Fitting a helical minibinder to a GNAT acetyltransferase

A tyrosine stands out on one strand of this target, with aromatic side chains from the starting binder gathered around it. The target is a GNAT family acetyltransferase from Sphingobacteriaceae, and the binder is a 76-residue miniprotein that meets it with two helices.

Target sequence: MPIHYCDKEFRISADRPSFMKGQFIFLNLGLKNKSSITMTNYNALYKKIPVETYLRLRKESGLSPKTEKAANIGLKNSVCEVLVLNQEQQAVGMGRMIGDGGCHCQITDVCVLPEFQGHGIGRIIMEKLKHFIDHELPDSCYISLIADGDAVHLYEKFGFQTTLPKSTGMAYQKKAE

Starting binder: DRQRRLLEFYKRHTEPEYAELLRRRAEFEEAVRAKREAGGGEAGLTPEQRAQIAKLRKIFEARVKTYEELLREADQ

Predicted starting complex, target first:
């Protein structure tokens, strides 16, 4: 049974016009040299993700569910957490990194609520995670992820590559009893 | 502990973003003030411009509050 953290129609496009359209509010006051004021539509933050927000974002993004017990344990052990807020300060996307913070880390829980997809949010999540990698993780750290088909293009833009043919991903799902 | 180090990272990388947000708010308010002066007060703004200004002001206020909360939490 394969494990996918984004096995439904979760789509992030980092190379689409929506990057420009969906990321900024513009104000034009008609003053020379001062007529254009911009504000981003979405604000990506390094922020501890509340458990209830984590569970909601996974559920509403169509990712496989996590139990509250699993989330309570897991969120105490993140290497890095990113939360994206819209203009109304509602959480609309997230991303996490887990691991030992030195030798091996994994990007996981990257998701964007369906009605907010196609607006470059996945890109700003990955920009924050890449910034963390570049500044806080030591040389030689191996950072991995499991990419669903459509998200592969996003991750490739940040330098992630398939491990084939040298290796392949393997997964096991612990089932509820 | 890992949680403390994570919060220290969050603070270090959030402070420049907060400072930039405050700078942008100051630029926004100065532009609004300059537009009102050029047009003789409130008559220098269209209804559409007034609505956009109110919307942006509300967004700035909410984001400033969010960053202040983040930085307060990171200091704990």
């Amino acid at each position: 049974m394969p494990i996918h953290y984004c096995d439904k129609e979760f789509r992030i496009s980092a190379d689409r016009p929506s990057f420009m359209k969906g990321q900024f509010i513009f104000l034009n006051l008609g003053l020379k040299n001062k007529s254009s004021i911009t504000m981003t539509n979405y604000n990506a933050l390094y922020k501890k993700i509340p458990v209830e927000t984590y569970l909601r974002l996974r559920k509403e993004s169509g990712l496989s569910p996590k139990t509250e017990k699993a989330a309570n344990i897991g969120l105490k052990n993140s290497v890095c957490e990113v939360l994206v807020l819209n203009q109304e300060q509602q959480a609309v996307g997230m991303g996490r990194m887990i691991g030992d913070g030195g030798c091996h880390c994994q990007i996981t829980d990257v998701c964007v609520l369906p009605e907010f997809q196609g607006h470059g949010i996945g890109r700003i999540i990955m920009e924050k995670l890449k910034h963390f990698i570049d500044h806080e993780l030591p040389d030689s750290c191996y950072i991995s992820l499991i990419a669903d088909g459509d998200a592969v293009h996003l991750y490739e833009k940040f330098g992630f590559q398939t491990t084939l043919p040298k290796s392949t991903g393997m997964a096991y799902q612990k089932k509820a009893e | 502990d890992r949680q403390r180090r994570l919060l220290e990272f969050y603070k270090r990388h959030t402070e420049p973003e907060y400072a930039e947000l405050l700078r942008r708010r100051a630029e926004f308010e100065e532009a609004v003030r300059a537009k009102r002066e050029a047009g003789g007060g409130e008559a220098g703004l269209t209804p559409e411009q007034r609505a956009q200004i109110a919307k942006l002001r509300k967004i700035f206020e909410a984001r400033v509050k969010t960053y202040e909360e983040l930085l307060r939490e990171a200091d704990q």

All structures here are computed, and every effect on binding is judged from those models, not measured. Each mutant is compared with the parent sequence, the best design up to that point. Mutations are always in the binder.

How do p.His13Ile, p.Leu21Val and p.Lys55Ile compare with the parent sequence? Prediction: the mutant probably underperforms it. In the binder's first helix, Ile13 still rests on target Tyr46 but gives up histidine's hydrogen bond and packing with target His131. Val21 loses a faint touch on target Met39, and Ile55, in the second helix, only grazes the target. No single mutation can be blamed.

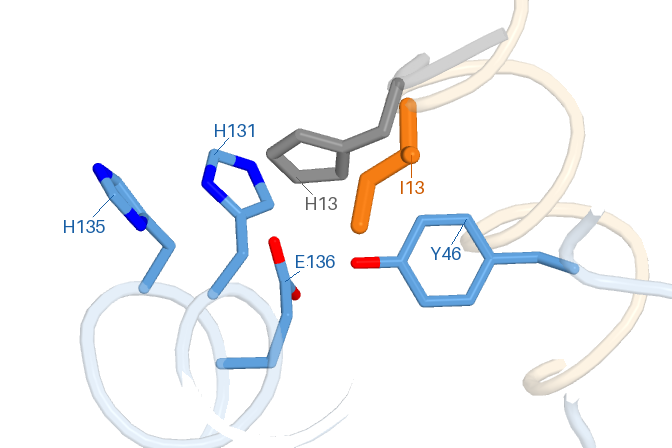
The p.His13Ile site with target Tyr46 and His131, showing the old side chain in gray, the new in orange and target residues in blue. The close-ups each come from a single predicted structure, whose polar contacts are dashed; some don't hold up in repeat predictions, and the text doesn't count them.

Are p.His13Arg and p.Glu17Tyr an upgrade or a downgrade for binding? Prediction: a large downgrade. Binder Arg13 keeps the histidine's partners, but Tyr17 trades a salt bridge with target Lys128 for hydrogen bonds to that lysine and target Asp7. Losing the charge pair may be costly, though contacts with target Ile37 and Thr38 also disappear.

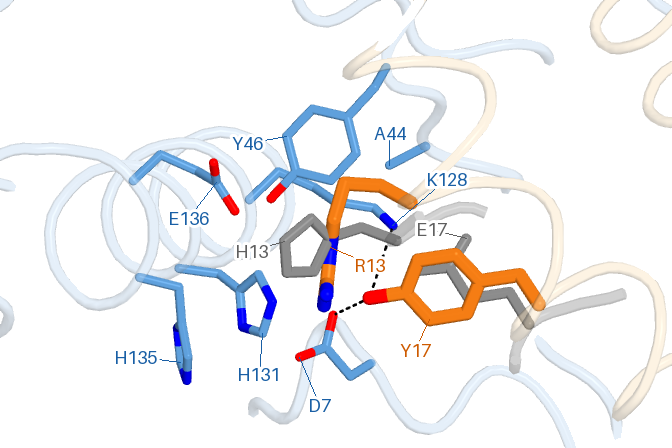
The p.His13Arg and p.Glu17Tyr sites with target Asp7, Tyr46, Lys128 and His131.

Would p.Ala31Met, p.Leu56Gln and p.Glu73Ile be worth keeping? Prediction: not especially, as binding barely changes. Binder position 31 switches from target Ile37 to target Leu31. Polar Gln56 largely leaves the hydrophobic patch of target Ile25, Leu27 and Met39, and Ile73 cannot pair with target Lys47. New packing elsewhere, including binder Leu6 on target Phe132, may compensate.

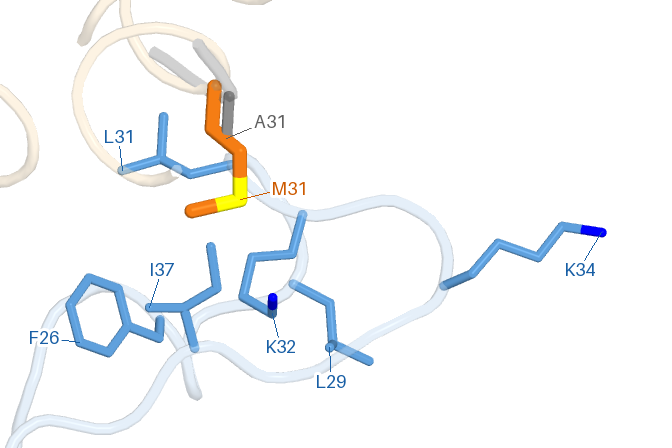
The p.Ala31Met site with target Leu31 and Ile37.

How does a mutant with p.Phe60Trp and p.Thr66Ser fare? Prediction: it probably falls short of the parent sequence. In the binder's second helix, Trp60 still lies against target Met39 and Ser66 still hydrogen-bonds to target Gln89, so the contacts do not explain the decline.

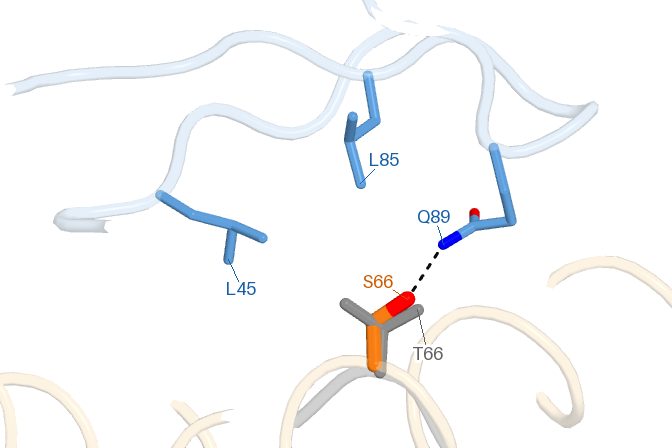
The p.Thr66Ser site with target Leu45, Leu85 and Gln89.

Do p.Arg2Lys, p.Tyr10Trp and p.Arg12Lys move binding up or down? Prediction: neither, a sideways move. The binder's new lysines lose the arginines' hydrogen bonds to the backbone of target Asn77 and Gly99 and their salt bridge with target Glu136. Trp10 drops a hydrogen bond to the target Glu81 backbone but extends its packing from target Tyr46 and Lys47 to Lys48, perhaps offsetting the losses.

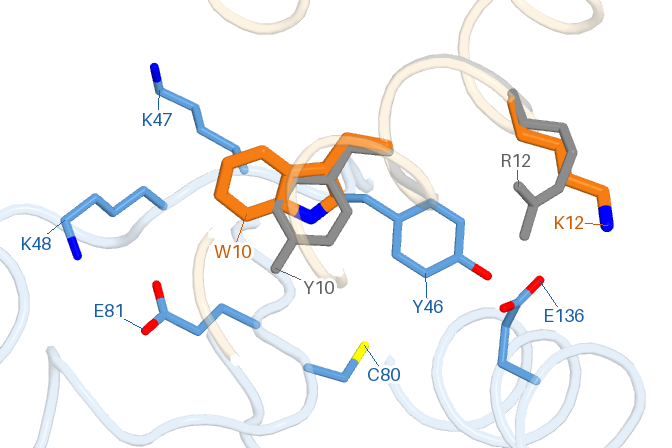
The p.Tyr10Trp and p.Arg12Lys sites with target Tyr46, Lys47, Lys48 and Glu136.

Is there anything to gain from p.Arg24Leu and p.Phe28Trp? Prediction: no, binding declines. Binder Leu24 cannot make arginine's hydrogen bonds to target Thr38, and Trp28 leaves phenylalanine's place on target Leu27 and Ile37. The binder shifts, loosening its hold around target Leu29. The larger ring may fit poorly.

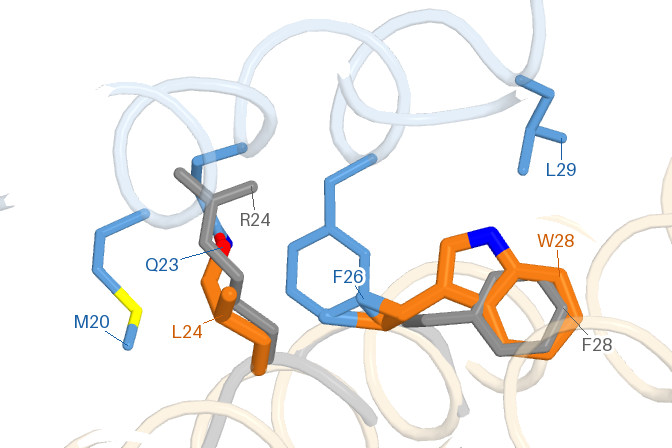
The p.Phe28Trp and p.Arg24Leu sites near target Phe26 and Leu29, with the old binder laid onto the new pose.

Where do p.Phe9Met and p.Arg63Lys leave the binder? Prediction: probably level with the parent sequence. Binder Met9 loses target Tyr46 but stays on target Phe132 and Glu136. Lys63 gives up arginine's packing on target Met39, yet hydrogen-bonds to target Asn43 and the backbone of Thr40 and Tyr42. Another long, positive side chain seems able to serve here.

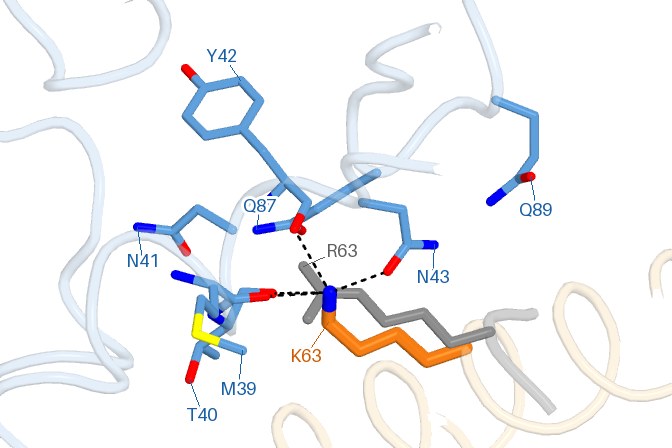
The p.Arg63Lys site with target Met39, Thr40, Tyr42 and Asn43.

Do p.Phe60Leu and p.Tyr67Leu make an upgrade or a downgrade? Prediction: a downgrade. Binder Leu60 no longer holds target Met39. Leu67 only brushes target Leu45 and lacks tyrosine's hydroxyl for bonding to target Asn43. The leucines appear too short to replace the rings, though their effects cannot be separated.

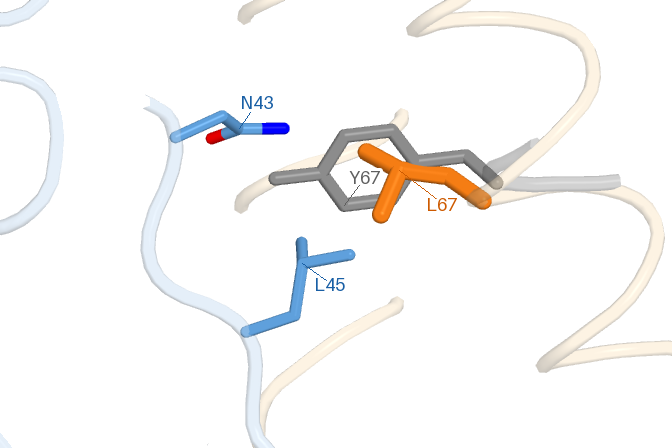
The p.Tyr67Leu site with target Asn43 and Leu45.

Should p.Arg24Gln and p.Arg63Ile be adopted? Prediction: no, binding weakens. Binder Gln24 loses target Thr38, while Ile63 loses the hydrogen bonds to target Thr40 and hardly reaches target Met39. A short, branched side chain plausibly cannot span the gap that Arg63 crosses.

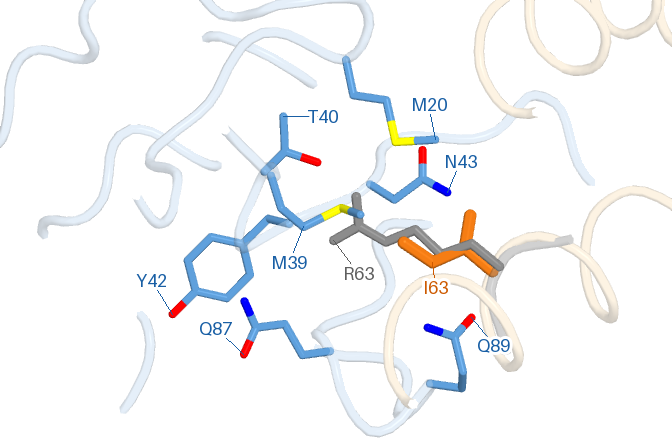
The p.Arg63Ile site with target Met39, Thr40 and Asn43.

How do p.Lys55Ala and p.Thr66Trp measure up? Prediction: the mutant probably trails the parent sequence. Binder Ala55 picks up target Phe19, and Trp66 exchanges threonine's hydrogen bond to target Gln89 for packing on target Leu45, Leu85 and Gln89. The added contact does not account for the result, although such a large ring could be awkward to accommodate.

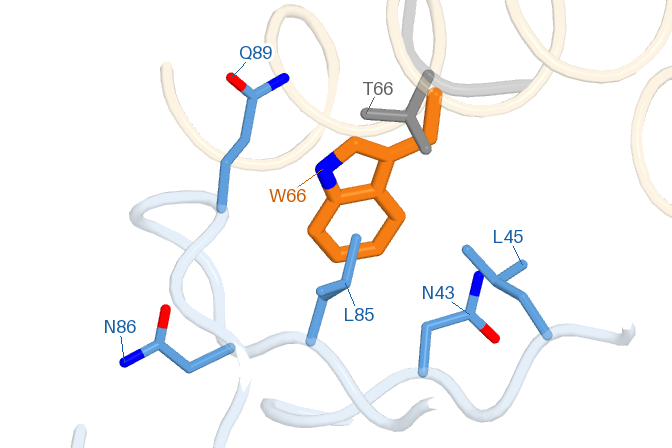
The p.Thr66Trp site with target Leu45, Leu85 and Gln89.

Are p.Lys55Tyr and p.Glu73Gly a step up or down? Prediction: neither, with binding about level. Binder Tyr55 settles on target Ile25, where lysine only skimmed target Gln87, and Gly73 abandons the salt bridge with target Lys47. That bridge again looks dispensable, so the starting design remains the parent sequence.

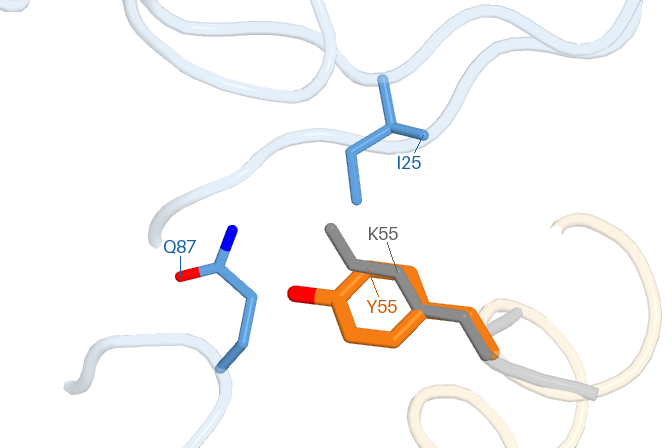
The p.Lys55Tyr site with target Ile25 and Gln87.

Are p.Ala31Leu, p.Ile53Val and p.Thr66Val worth adopting? Prediction: yes, binding improves. Binder Leu31 leaves alanine's spot on target Ile37 and reaches a target loop, packing on its Leu29, Leu31 and Lys34. Val66, shaped like threonine but nonpolar, swaps the hydrogen bond for packing on target Leu85 and Gln89. Val53 stays marginal. Better hydrophobic fit is a plausible reason, with the credit shared, and all three mutations enter the parent sequence.

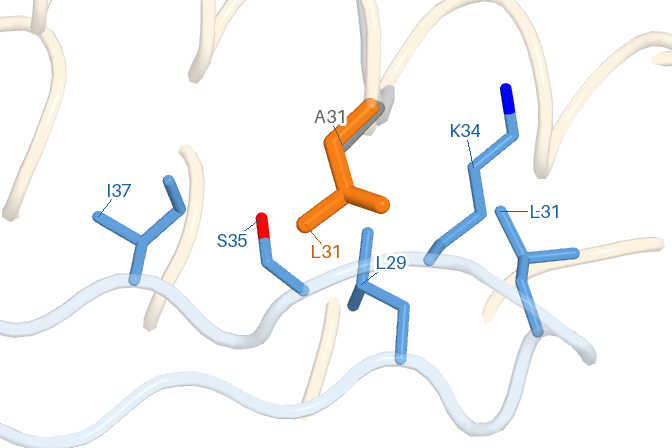
The p.Ala31Leu site with target Leu29, Leu31, Lys34 and Ile37.

How do p.Leu56Val and p.Arg63Gln compare with this new parent sequence? Prediction: they probably underperform it. Binder Val56 keeps target Met39 but loses target Ile25 and Leu27. Gln63 forfeits the hydrogen bonds to target Thr40 and most of arginine's packing. Since the earlier mutant with Gln56 held level, lost reach at position 63 is the likelier cause.

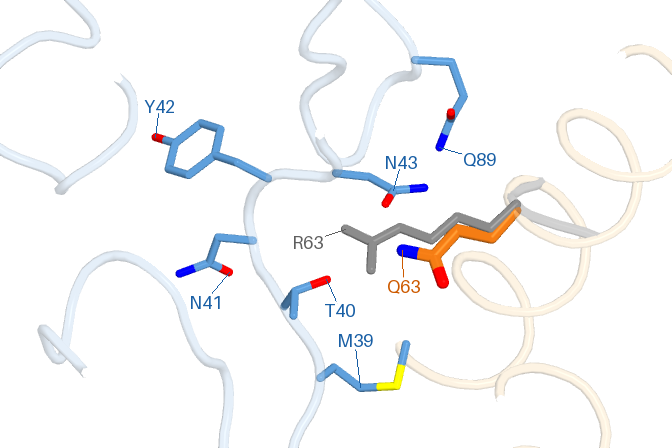
The p.Arg63Gln site with target Met39, Thr40 and Asn43.

Do p.Phe9Ile, p.Ala34Glu and p.Arg63Phe upgrade or downgrade the binder? Prediction: neither, another sideways move. Binder Ile9 loses target Tyr46 but keeps target Phe132 and Glu136, and Glu34 stays as peripheral as alanine. Phe63 cannot bond to target Thr40 but lies against target Met39, Tyr42 and Asn43. Position 63 may need reach more than charge.

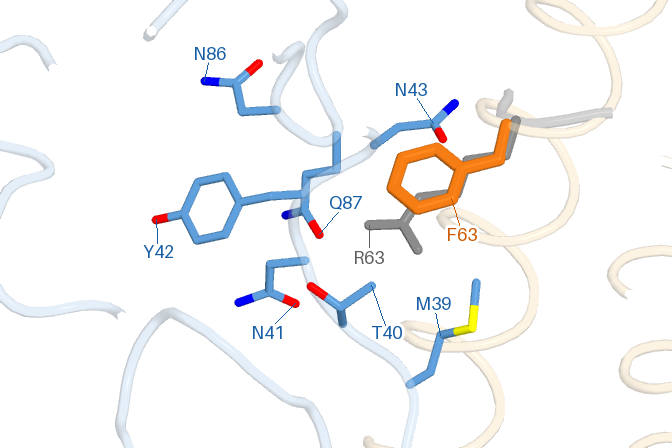
The p.Arg63Phe site with target Met39, Tyr42 and Asn43.

Would p.Tyr10Asn and p.Leu70Ile earn a place? Prediction: yes, binding strengthens. Binder Asn10 keeps target Tyr46 while releasing target Lys47 and the Glu81 backbone, and Ile70 covers target Leu45 and Lys47 as leucine did. These contacts do not explain the gain, though the smaller residue may let binder Leu6 settle into its new place on target Ser78 and Cys80. Both mutations carry forward.

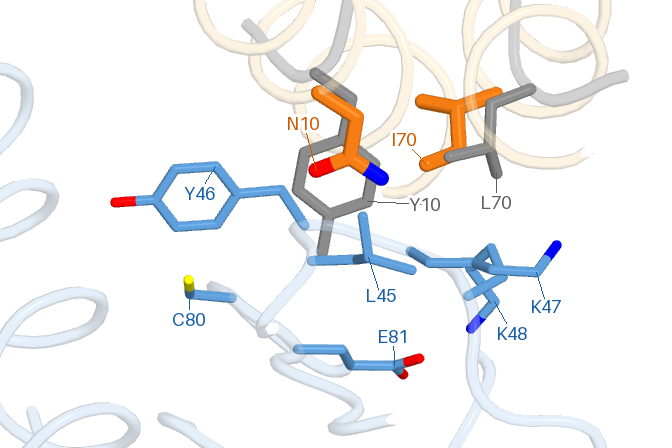
The p.Tyr10Asn and p.Leu70Ile sites with target Leu45, Tyr46, Lys47 and Glu81.

What do p.Gln3His and p.Phe60Ile do for the binder? Prediction: the mutant probably matches the parent sequence. Binder position 3 moves from target Lys76 to Lys48, and Ile60 retains only slight contact with target Met39. A ring at position 60 therefore seems optional in this setting.

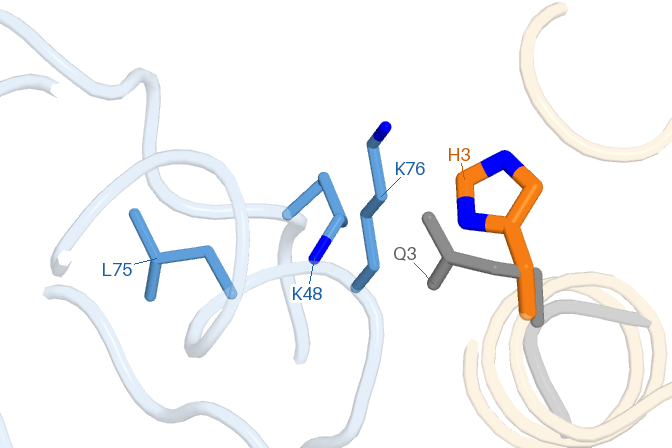
The p.Gln3His site with target Lys48 and Lys76.

Are p.His13Ala and p.Ala34Arg a gain or a loss for binding? Prediction: a gain. Binder Ala13 stays on target Tyr46 but drops target His131 and His135, so histidine's hydrogen bond appears unnecessary. Arg34 reaches where alanine hardly could, packing on target Leu31 and hydrogen-bonding to the target Lys34 backbone. That grip on the loop may help, though neither mutation is tested alone. Both join the parent sequence.

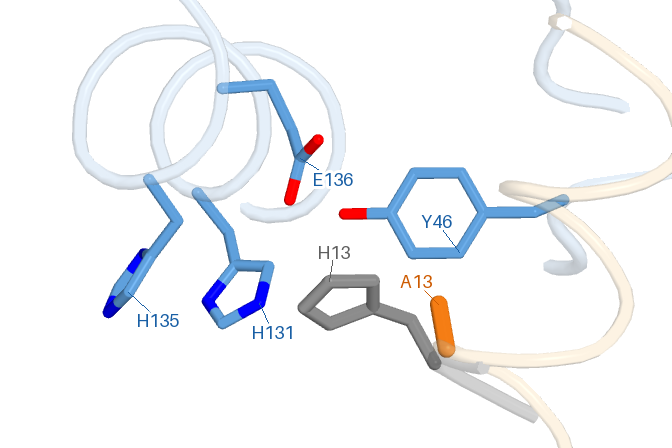
The p.His13Ala site with target Tyr46, His131 and His135.

Would p.Arg24Gln and p.Lys55Glu be worth retaining? Prediction: not especially, since binding hardly moves. Binder Gln24 loses the hydrogen bond to the target Thr38 backbone, while Glu55 and Gln52 gain packing on target Phe19. This hints that the earlier predicted decline with Gln24 owed more to Ile63, although the background differs. The parent sequence stands.

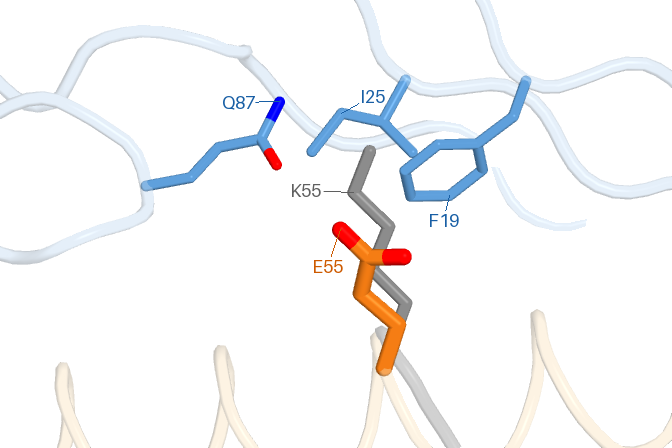
The p.Lys55Glu site with target Phe19, Ile25 and Gln87.

The best design carries p.Tyr10Asn, p.His13Ala, p.Ala31Leu, p.Ala34Arg, p.Ile53Val, p.Thr66Val and p.Leu70Ile. It is predicted to bind far better than the starting design, with a confidently modelled interface.

Final binder: DRQRRLLEFNKRATEPEYAELLRRRAEFEELVRRKREAGGGEAGLTPEQRAQVAKLRKIFEARVKVYEEILREADQ

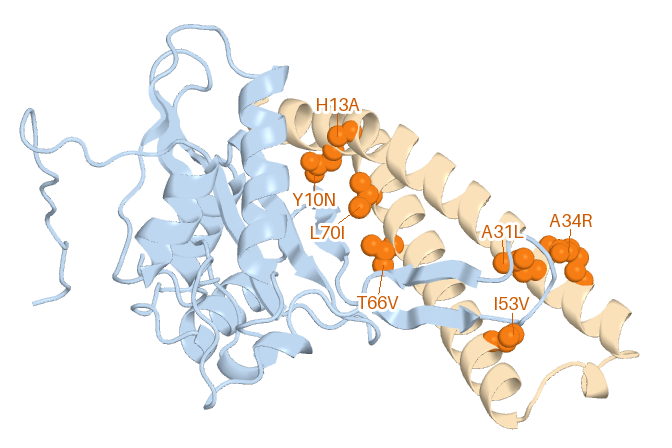
The whole final complex, with the target in pale blue, the binder in pale orange and side chains that differ from the start as orange spheres.

Along the binder's first helix, the predictions favor a hydrophobic residue at position 9 against target Phe132, small residues at 10 and 13 beside target Tyr46, and Glu17 paired with target Lys128. Further along, they favor Phe28 on target Leu27 and Ile37, with Leu31, Arg34 and Lys35 holding the target loop that begins at Leu29.

On the second helix, the favored design covers target Met39 with nonpolar residues at 56, 59 and 60. Position 63 suits a far-reaching side chain (arginine, lysine or phenylalanine), 66 a compact nonpolar one against target Leu85, and 67 a tyrosine bridging target Asn43 and Leu45, with Ile70 alongside. The binder's salt bridges from Arg12 and Glu73 look negotiable.

The predictions argue against tryptophan at binder positions 28, 60 and 66, isoleucine or glutamine at 63, leucine at 67, and above all Arg13 combined with Tyr17. Because every mutant changes several residues at once, these preferences are inferences from combinations.